# Reading an antibody interface on a bacterial four-helix bundle protein

Target, a bacterial four-helix bundle protein: MRVWSGGVALAEAVYAATRTFPEDERFGLTSQLRRAAVSIPSNIAEGWGRGSRADYRRFVIVARGSLYEVETQLLLSHRFGFLAQEAYADLRNQTQALSRQLQAMVRSLSASPQSP

Starting antibody Fv: VH: EVKLVESGGGLGQPGGSLRLSCATSGFTIGNYWMNWARQPPGKALEWLGFIAKISVDSTTEYSASVKGRFTISRDNSQGILYLQMNTLRAEDSATYYCARSLNGLLLYWGQGTSVTVSS VL: DVLMTQTPLSLPVSLGDQASISCRFSQSLLGEGGKFPVEWYLQKSGQSPKLLIYKTSNRFSGVPDRFSGSGSGTDFTLKISRVEAEDLGVYYCFQSLQLPYTFGGGTKLEIK

The predicted pose of the binder on its target:
Amino acid sequence: MRVWSGGVALAEAVYAATRTFPEDERFGLTSQLRRAAVSIPSNIAEGWGRGSRADYRRFVIVARGSLYEVETQLLLSHRFGFLAQEAYADLRNQTQALSRQLQAMVRSLSASPQSP
Amino acid sequence: EVKLVESGGGLGQPGGSLRLSCATSGFTIGNYWMNWARQPPGKALEWLGFIAKISVDSTTEYSASVKGRFTISRDNSQGILYLQMNTLRAEDSATYYCARSLNGLLLYWGQGTSVTVSS
Amino acid sequence: DVLMTQTPLSLPVSLGDQASISCRFSQSLLGEGGKFPVEWYLQKSGQSPKLLIYKTSNRFSGVPDRFSGSGSGTDFTLKISRVEAEDLGVYYCFQSLQLPYTFGGGTKLEIK
């Protein structure tokens, strides 16, 4: 629940930040960032709806991969001048907090006391 | 309504100290990035530094001209931003502004407070 | 530090003239194909600065369409198509991409 809410909040922040990206990026970084950001809460929700810990863990790992993609694309957006220092710092803080949560979830889902 | 009002300006002596205040209203100061800038008489604006919002650990950054001499802080409960000015120099004579920023855009400015450092 | 050089320092005009103000950076802040996010502020006599243009070419809310910004690489321009009395004052370019944030040296737009 908490990690899913963090993913939704990050996606909302990415949409807000990318509204002022150059029109030339409509099918570039704007599209890529938004797709990757939405994928995070989407995969968490899908994994939560699965019937096994192994399936849930798999979808959480996919969500973490999408978060790394967002982090890379935010850095590029900052270096290309699409994100000012404040906007980049705010988004990076959100991604780092979410990264810690996803890493903890992956570890927790790997440590099953009922493993076959 | 967002309002910023600077105070605490006046006459300082070289090597001395002054503390400027920026009283804010209409927003919760800890949720925003807050900046100081200055403008010597007849000269260009100079950004001095910021204090980040609480959720970014209230991190501070400074221009090279004031780093180590000036300190930005805030009182979140009273909604007051501060600039502690130590080791004053004649070149610190200026009008000092506080400003609230959004995504690096300095959108709300106070009216300024004047500081004169006698040579 | 990013150095920003504005020209001219003083720009005397008649009302109704077109005005053009230049801001040049000491180095490019972006790789190939990127847009540099230059801001422009106007400071009228006795007032604090007000934002006109952000991200090189976007007019801030309430800014008349006679103001336009453009540029790429290290060279940026603010244009006023028809100067009005309310446009007089000192214009500053500004960047908040890299620390420390920096202003240009200013351009005073005044009646000749």
């Amino acid at each position: 629940m908490r990690v899913w809410s963090g993913g939704v909040a990050l996606a909302e922040a990415v949409y807000a930040a990318t509204r002022t990206f150059p029109e030339d990026e409509r099918f570039g970084l704007t599209s890529q960032l938004r797709r990757a950001a939405v994928s995070i809460p989407s995969n968490i929700a899908e994994g939560w709806g699965r019937g096994s810990r192994a399936d849930y863990r798999r979808f959480v790992i996919v969500a973490r991969g999408s978060l790394y993609e967002v982090e890379t694309q935010l850095l590029l957006s900052h270096r290309f001048g699409f994100l000012a220092q404040e906007a980049y710092a705010d988004l990076r803080n959100q991604t780092q907090a979410l990264s810690r949560q996803l890493q903890a979830m992956v570890r927790s889902l790997s440590a099953s006391p009922q493993s076959p | 309504e967002v309002k910023l009002v600077e105070s605490g300006g006046g006459l300082g002596q070289p090597g001395g100290s002054l503390r400027l205040s920026c009283a804010t209203s209409g927003f919760t100061i800890g949720n925003y990035w807050m900046n100081w800038a200055r403008q010597p008489p007849g000269k260009a604006l100079e950004w001095l530094g910021f204090i980040a919002k609480i959720s970014v650990d209230s991190t501070t950054e400074y221009s090279a001209s004031v780093k180590g001499r000036f300190t930005i802080s805030r009182d979140n409960s009273q909604g007051i931003l501060y600039l502690q000015m130590n080791t004053l120099r004649a070149e610190d004579s200026a009008t000092y502004y506080c400003a609230r920023s959004l995504n690096g855009l300095l959108l709300y400015w106070g009216q300024g407070t004047s500081v004169t450092v006698s040579s | 530090d990013v150095l920003m050089t504005q020209t001219p320092l003083s720009l005397p005009v008649s009302l109704g003239d077109q005005a053009s103000i230049s801001c040049r950076f000491s180095q490019s802040l972006l790789g190939e194909g990127g847009k540099f996010p230059v801001e422009w502020y106007l400071q009228k006599s006795g007032q604090s600065p007000k934002l006109l243009i952000y991200k090189t070419s976007n007019r801030f809310s309430g800014v008349p369409d006679r103001f336009s910004g453009s540029g790429s690489g290290t060279d940026f321009t603010l244009k006023i198509s028809r100067v009005e009395a309310e446009d007089l004052g000192v214009y500053y370019c500004f960047q908040s991409l890299q620390l420390p944030y920096t202003f240009g040296g200013g351009t005073k737009l005044e009646i000749k």

The site spans target residues His78 to Asn93, two helical stretches and the loop between them, plus Thr20 on another loop. The heavy chain (HC) starts out facing Glu86 through Asn93, while the light chain (LC) covers Thr20 and His78 through Gln85. Each antibody chain is numbered sequentially.

All structures and binding changes here are computed predictions, not measurements. Each trial edits the best design so far, called the reference.

## 1. HC N103G and G104I

Against the reference, predicted binding is weaker. Both original CDR-H3 residues hydrogen-bond to target Glu86 through their backbones, and Asn103 also rests against target Ala87. The variant cannot be placed reliably, so its contacts are unknown. Moving the glycine and adding a branched side chain may disturb the turn that cradles Glu86.

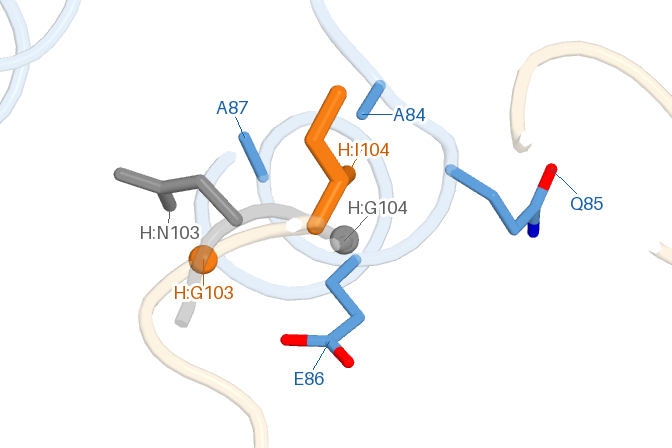
HC N103G and G104I are overlaid on the earlier pose near target Glu86 and Ala87, with old side chains gray, new ones orange and target residues blue. Each close-up shows one of several predicted models, with close polar atoms joined by dashes; the text goes by what most predictions agree on, which may be fewer bonds.

## 2. HC L102R and LC L97V

This pair is predicted to make a much better binder. HC position 102 only grazes target Glu86 before and after, so the arginine shows no salt bridge. In CDR-L3, Leu97 sits against target His78 and Gly81, whereas valine lightly brushes those and Leu83 through Gln85.

LC Lys35 also gains a backbone-to-backbone hydrogen bond with target Phe80. Perhaps the shorter valine lets the light chain settle closer, though neither edit is tested alone. Both carry forward.

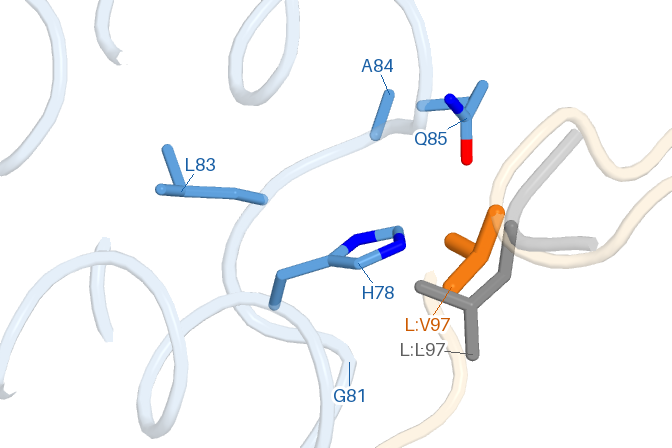
LC L97V is shown with target His78, Gly81 and Leu83 through Gln85.

## 3. HC S55T with LC L29S, P37T and S96E

With these edits, the antibody is expected to bind much worse. In the reference, HC Ser55 makes a backbone hydrogen bond to target Asn93, and LC Ser96 makes one to target Gln85. LC Pro37 lies against target Gly81, while LC Leu29 skims Arg79 through Gly81.

No dependable pose emerges. Glutamate may be too large or too charged for position 96, but any of the edits could contribute.

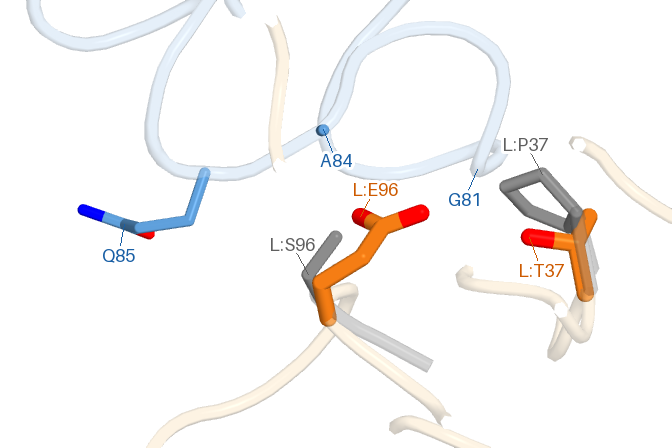
LC S96E and P37T appear beside target Gly81, Ala84 and Gln85.

## 4. HC G104L and LC V97T

This variant looks like a far worse binder than the reference in the model, and its placement is uncertain. Leucine adds bulk where HC Gly104 offers its backbone to target Glu86. Threonine keeps the shape of LC Val97 but brings a hydroxyl toward the target's Gly81 loop. Crowding or an unpaired polar group could each be costly.

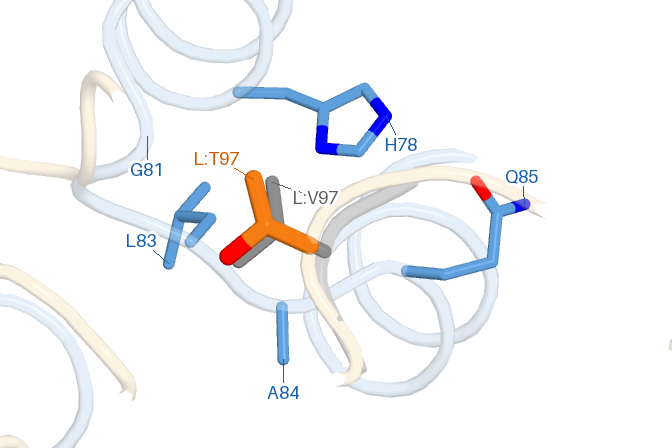
LC V97T is overlaid on the earlier pose near target His78, Gly81 and Leu83 through Gln85.

## 5. HC K53T and LC L30R

The model suggests these edits lower affinity. HC Lys53 lies against target Asp90 and forms a salt bridge with it, while the short, neutral threonine hardly reaches it. LC Leu30 nestles against target Arg79 and Phe80, but arginine finds no lasting contact, possibly because Arg79 repels it. Either loss could explain the drop.

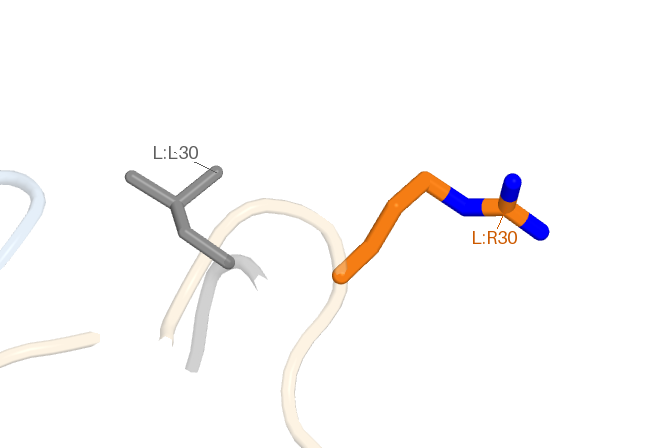
LC L30R is shown with the old binder overlaid on the new pose and no target residue close enough to draw.

## 6. HC S101E and G104T with LC S96R and Y101N

Predicted binding is much weaker than the reference's, with no trustworthy pose. HC Ser101 hydrogen-bonds to target Glu86, so glutamate there would bring like charges together. The other edits alter HC Gly104 and LC Ser96, whose backbones bind target Glu86 and Gln85, and remove the LC Tyr101 ring that lies against Gln85. Too much changes to single out a cause.

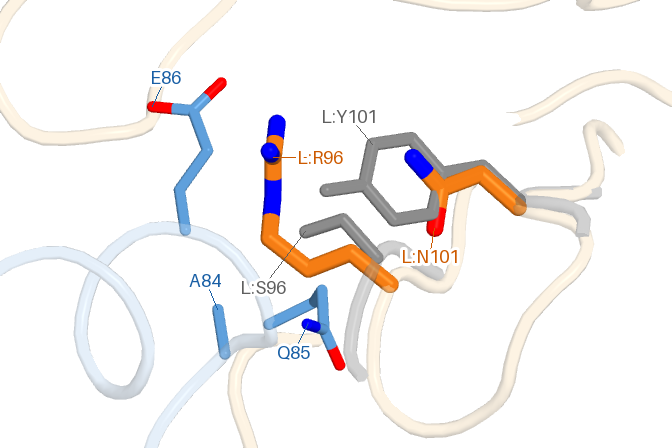
LC S96R and Y101N are overlaid on the earlier pose beside target Ala84, Gln85 and Glu86.

## 7. HC R102V with LC L29F, S96E and L99F

These edits are predicted to leave a far poorer binder. HC Arg102 and LC Leu29 touch the target only lightly, whereas LC Ser96 and Leu99 both engage target Gln85. Larger side chains may crowd that glutamine, but the model settles on no clear arrangement to check this against.

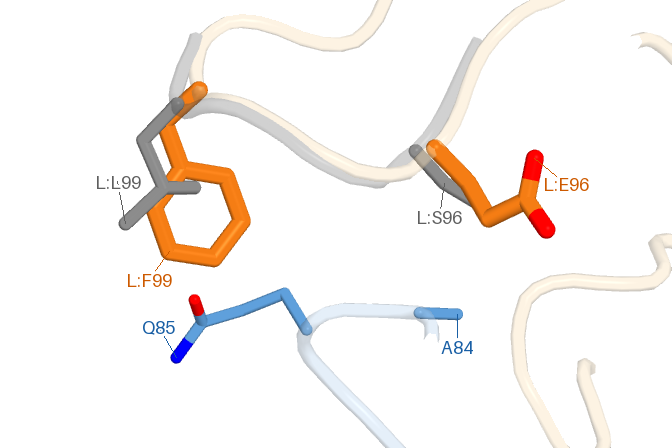
LC S96E and L99F are shown near target Ala84 and Gln85.

## 8. HC V56A and G104S

With this pair, the antibody is expected to bind worse. HC Val56, which leans on target Asn93 in the reference, becomes an alanine with a backbone hydrogen bond to it. HC Ser104 keeps the backbone bond to target Glu86, adds a bond to that residue's backbone and presses against it.

However, LC Lys55 loses its hydrogen bond to the backbone of target Phe82. The local gains may come at the price of a shifted fit elsewhere.

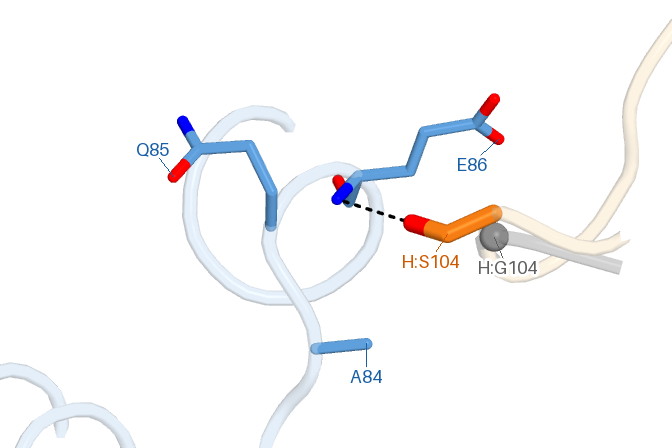
HC G104S is shown with target Ala84, Gln85 and Glu86.

## 9. HC W33Y and S55Q

The modelled variant looks like a worse binder than the reference. In CDR-H1, Trp33 spreads across target Glu86, Ala89 and Asp90 and hydrogen-bonds to Asp90. Tyrosine keeps that bond but lies against only Glu86. HC Gln55 preserves the backbone bond to target Asn93, so the smaller ring's reduced coverage is the likelier explanation.

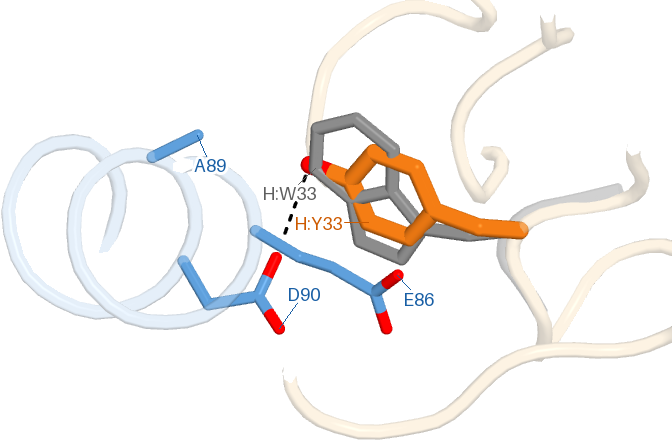
HC W33Y is shown with target Glu86, Ala89 and Asp90.

## 10. HC A52G and LC N58F

The model suggests this pair raises affinity. HC position 52 has no persistent target contact in either form. In CDR-L2, Asn58 has none either, but phenylalanine reaches target Thr20, whose methyl group suits a nonpolar ring. That contact is the visible explanation, although the glycine could help indirectly. Both edits join the reference.

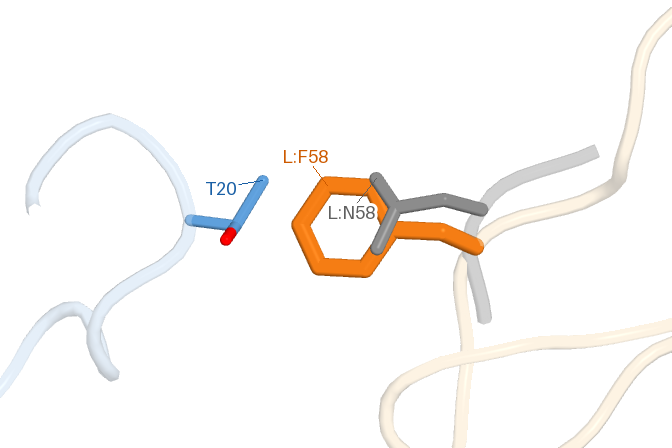
LC N58F is shown beside target Thr20.

## 11. LC G34L and S96G

Against the reference, predicted binding is much weaker. LC Leu34 settles onto target Phe80, which glycine only grazes. But LC Gly96 merely brushes target Ala84 and Gln85, without serine's backbone bond to Gln85. The backbone bonds from HC Ser55 to target Asn93 and LC Lys35 to target Phe80 also disappear. Glycine may loosen CDR-L3, or leucine may push CDR-L1 out of position.

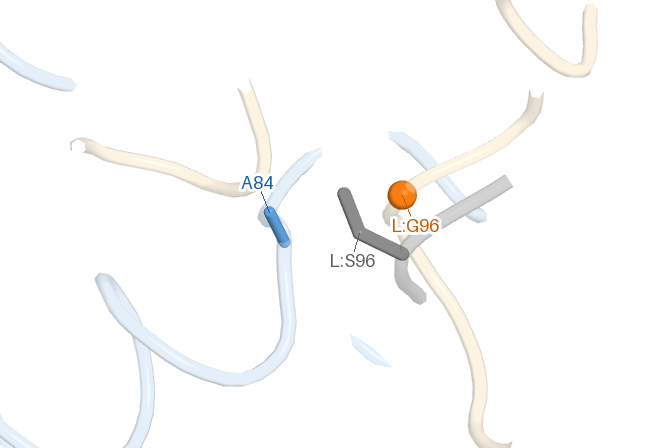
LC S96G is shown next to target Ala84.

## 12. HC S58G and LC G34V

These edits are predicted to leave binding about the same. HC position 58 stays clear of the target. LC Val34 skims target Arg79 as well as Phe80, while LC Leu30 stops resting on Phe80. The changes may cancel, and the reference stays.

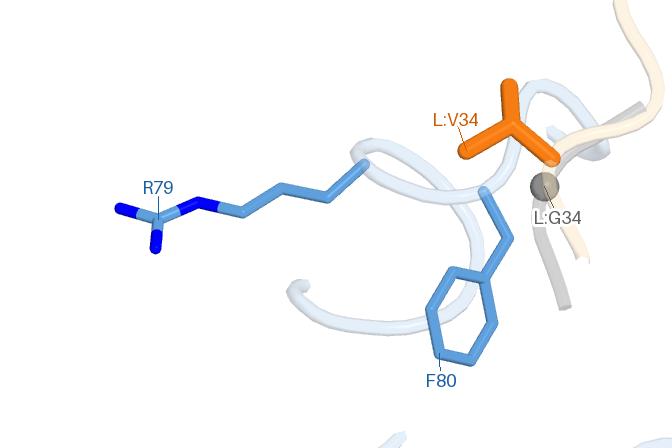
LC G34V is shown with target Arg79 and Phe80.

## 13. HC S58G with LC L29S, G34V and F36V

With this set, the antibody is predicted to bind better. HC position 58 and LC position 29 have no regular target contact before or after. LC Val34 brushes target Arg79 through Gly81, and LC Val36 grazes Gly81, which Phe36 does not reach. HC Phe50 now meets target Gln85, while LC Leu30 and Pro37 lose their hold on target Phe80 and Gly81.

Since S58G and G34V together are about neutral in trial 12, the predicted gain appears to need L29S, F36V or both. Smaller side chains may let CDR-L1 reseat. All four edits carry forward.

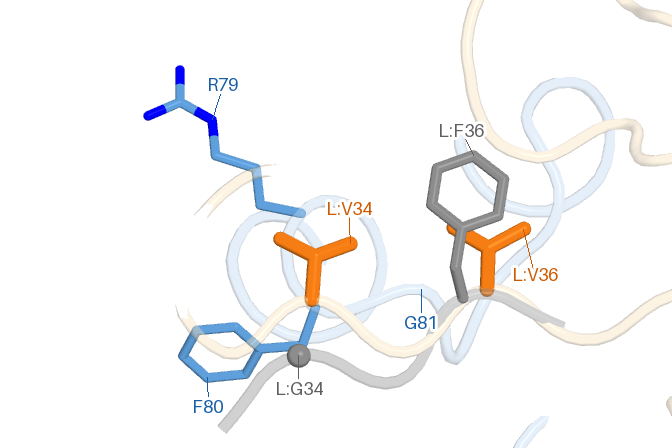
LC G34V and F36V are shown with target Arg79, Phe80 and Gly81.

## 14. HC S55L and LC S96T

This variant looks like a much worse binder in the model. HC Ser55 by now only grazes target Asn93, and leucine restores the backbone bond. LC Thr96 keeps its backbone bond to target Gln85, and LC Pro37 regains target Gly81.

Yet HC Phe50 leaves Gln85, and LC Lys35 loses its bond to target Phe80. Those indirect losses may matter more than the contacts at the edited positions.

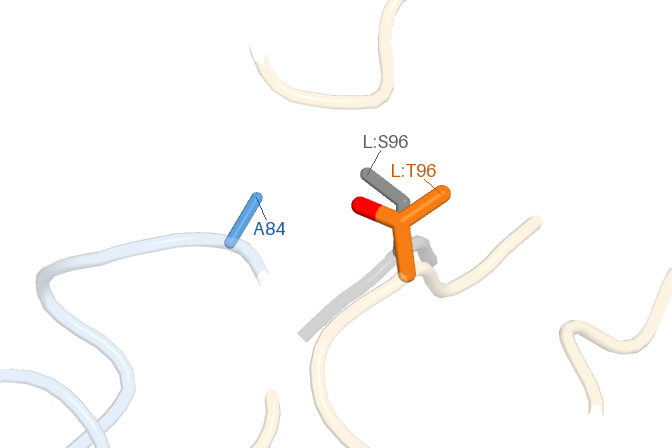
LC S96T is shown next to target Ala84.

## 15. HC F50I and N103Y

The model suggests affinity falls sharply. HC Ile50 contacts target Glu86 instead of Gln85, while HC Tyr103 retains asparagine's contacts with target Glu86 and Ala87. LC Lys35 switches its backbone bond from target Phe80 to Arg79. LC Pro37 replaces Val97 against target Gly81, and LC Tyr101 picks up Glu86. The interface seems to slip, though the contacts alone do not explain so large a drop.

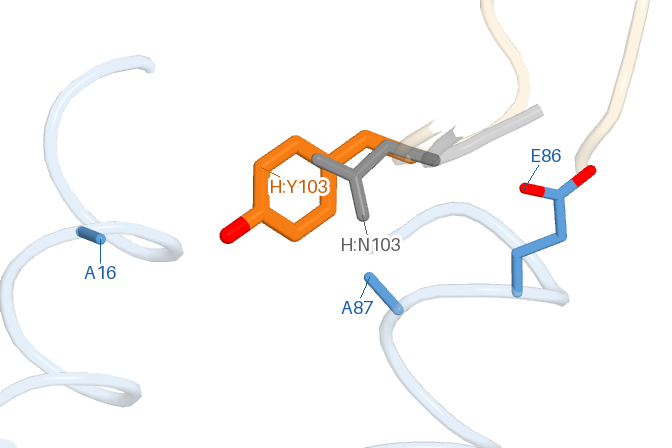
HC N103Y is shown with target Ala16, Glu86 and Ala87.

## The resulting design

The best design comes from trial 13 and is predicted to bind far better than the start, with a confidently modelled interface. It carries HC A52G, S58G and L102R, plus LC L29S, G34V, F36V, N58F and L97V.

Final sequence: VH: EVKLVESGGGLGQPGGSLRLSCATSGFTIGNYWMNWARQPPGKALEWLGFIGKISVDGTTEYSASVKGRFTISRDNSQGILYLQMNTLRAEDSATYYCARSRNGLLLYWGQGTSVTVSS VL: DVLMTQTPLSLPVSLGDQASISCRFSQSSLGEGVKVPVEWYLQKSGQSPKLLIYKTSFRFSGVPDRFSGSGSGTDFTLKISRVEAEDLGVYYCFQSVQLPYTFGGGTKLEIK

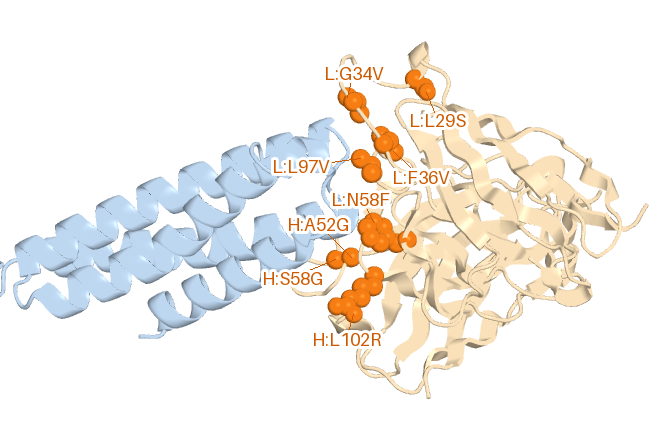
The whole final complex shows the target in pale blue, the binder in pale orange and side chains that differ from the start as orange spheres.

## What this target wants

The predictions favor a close fit around target Gln85 and Glu86. HC Phe50, LC Leu99 and LC Tyr101 give Gln85 aromatic and nonpolar surfaces, while LC Ser96 binds its backbone. Glu86 takes hydrogen bonds from the HC Ser101 side chain and the backbones of HC Asn103 and Gly104. Target Asp90 suits a broad aromatic donor at HC 33 and a positive charge at HC 53.

Toward the edges, the model favors compact valines at HC 56 and LC 97, against target Asn93 and Gly81. It also favors LC Lys55 bonding to target Thr20 and Phe82, an aromatic at LC 58 against Thr20, and a trimmed CDR-L1 that preserves the backbone bond from Lys35 to target Phe80.

Avoid replacing HC Gly104 or LC Ser96: every variant that does so is predicted to bind worse, although always alongside other edits. Be wary, too, of like charges near target Glu86 or Arg79, and of local gains that cost backbone bonds elsewhere.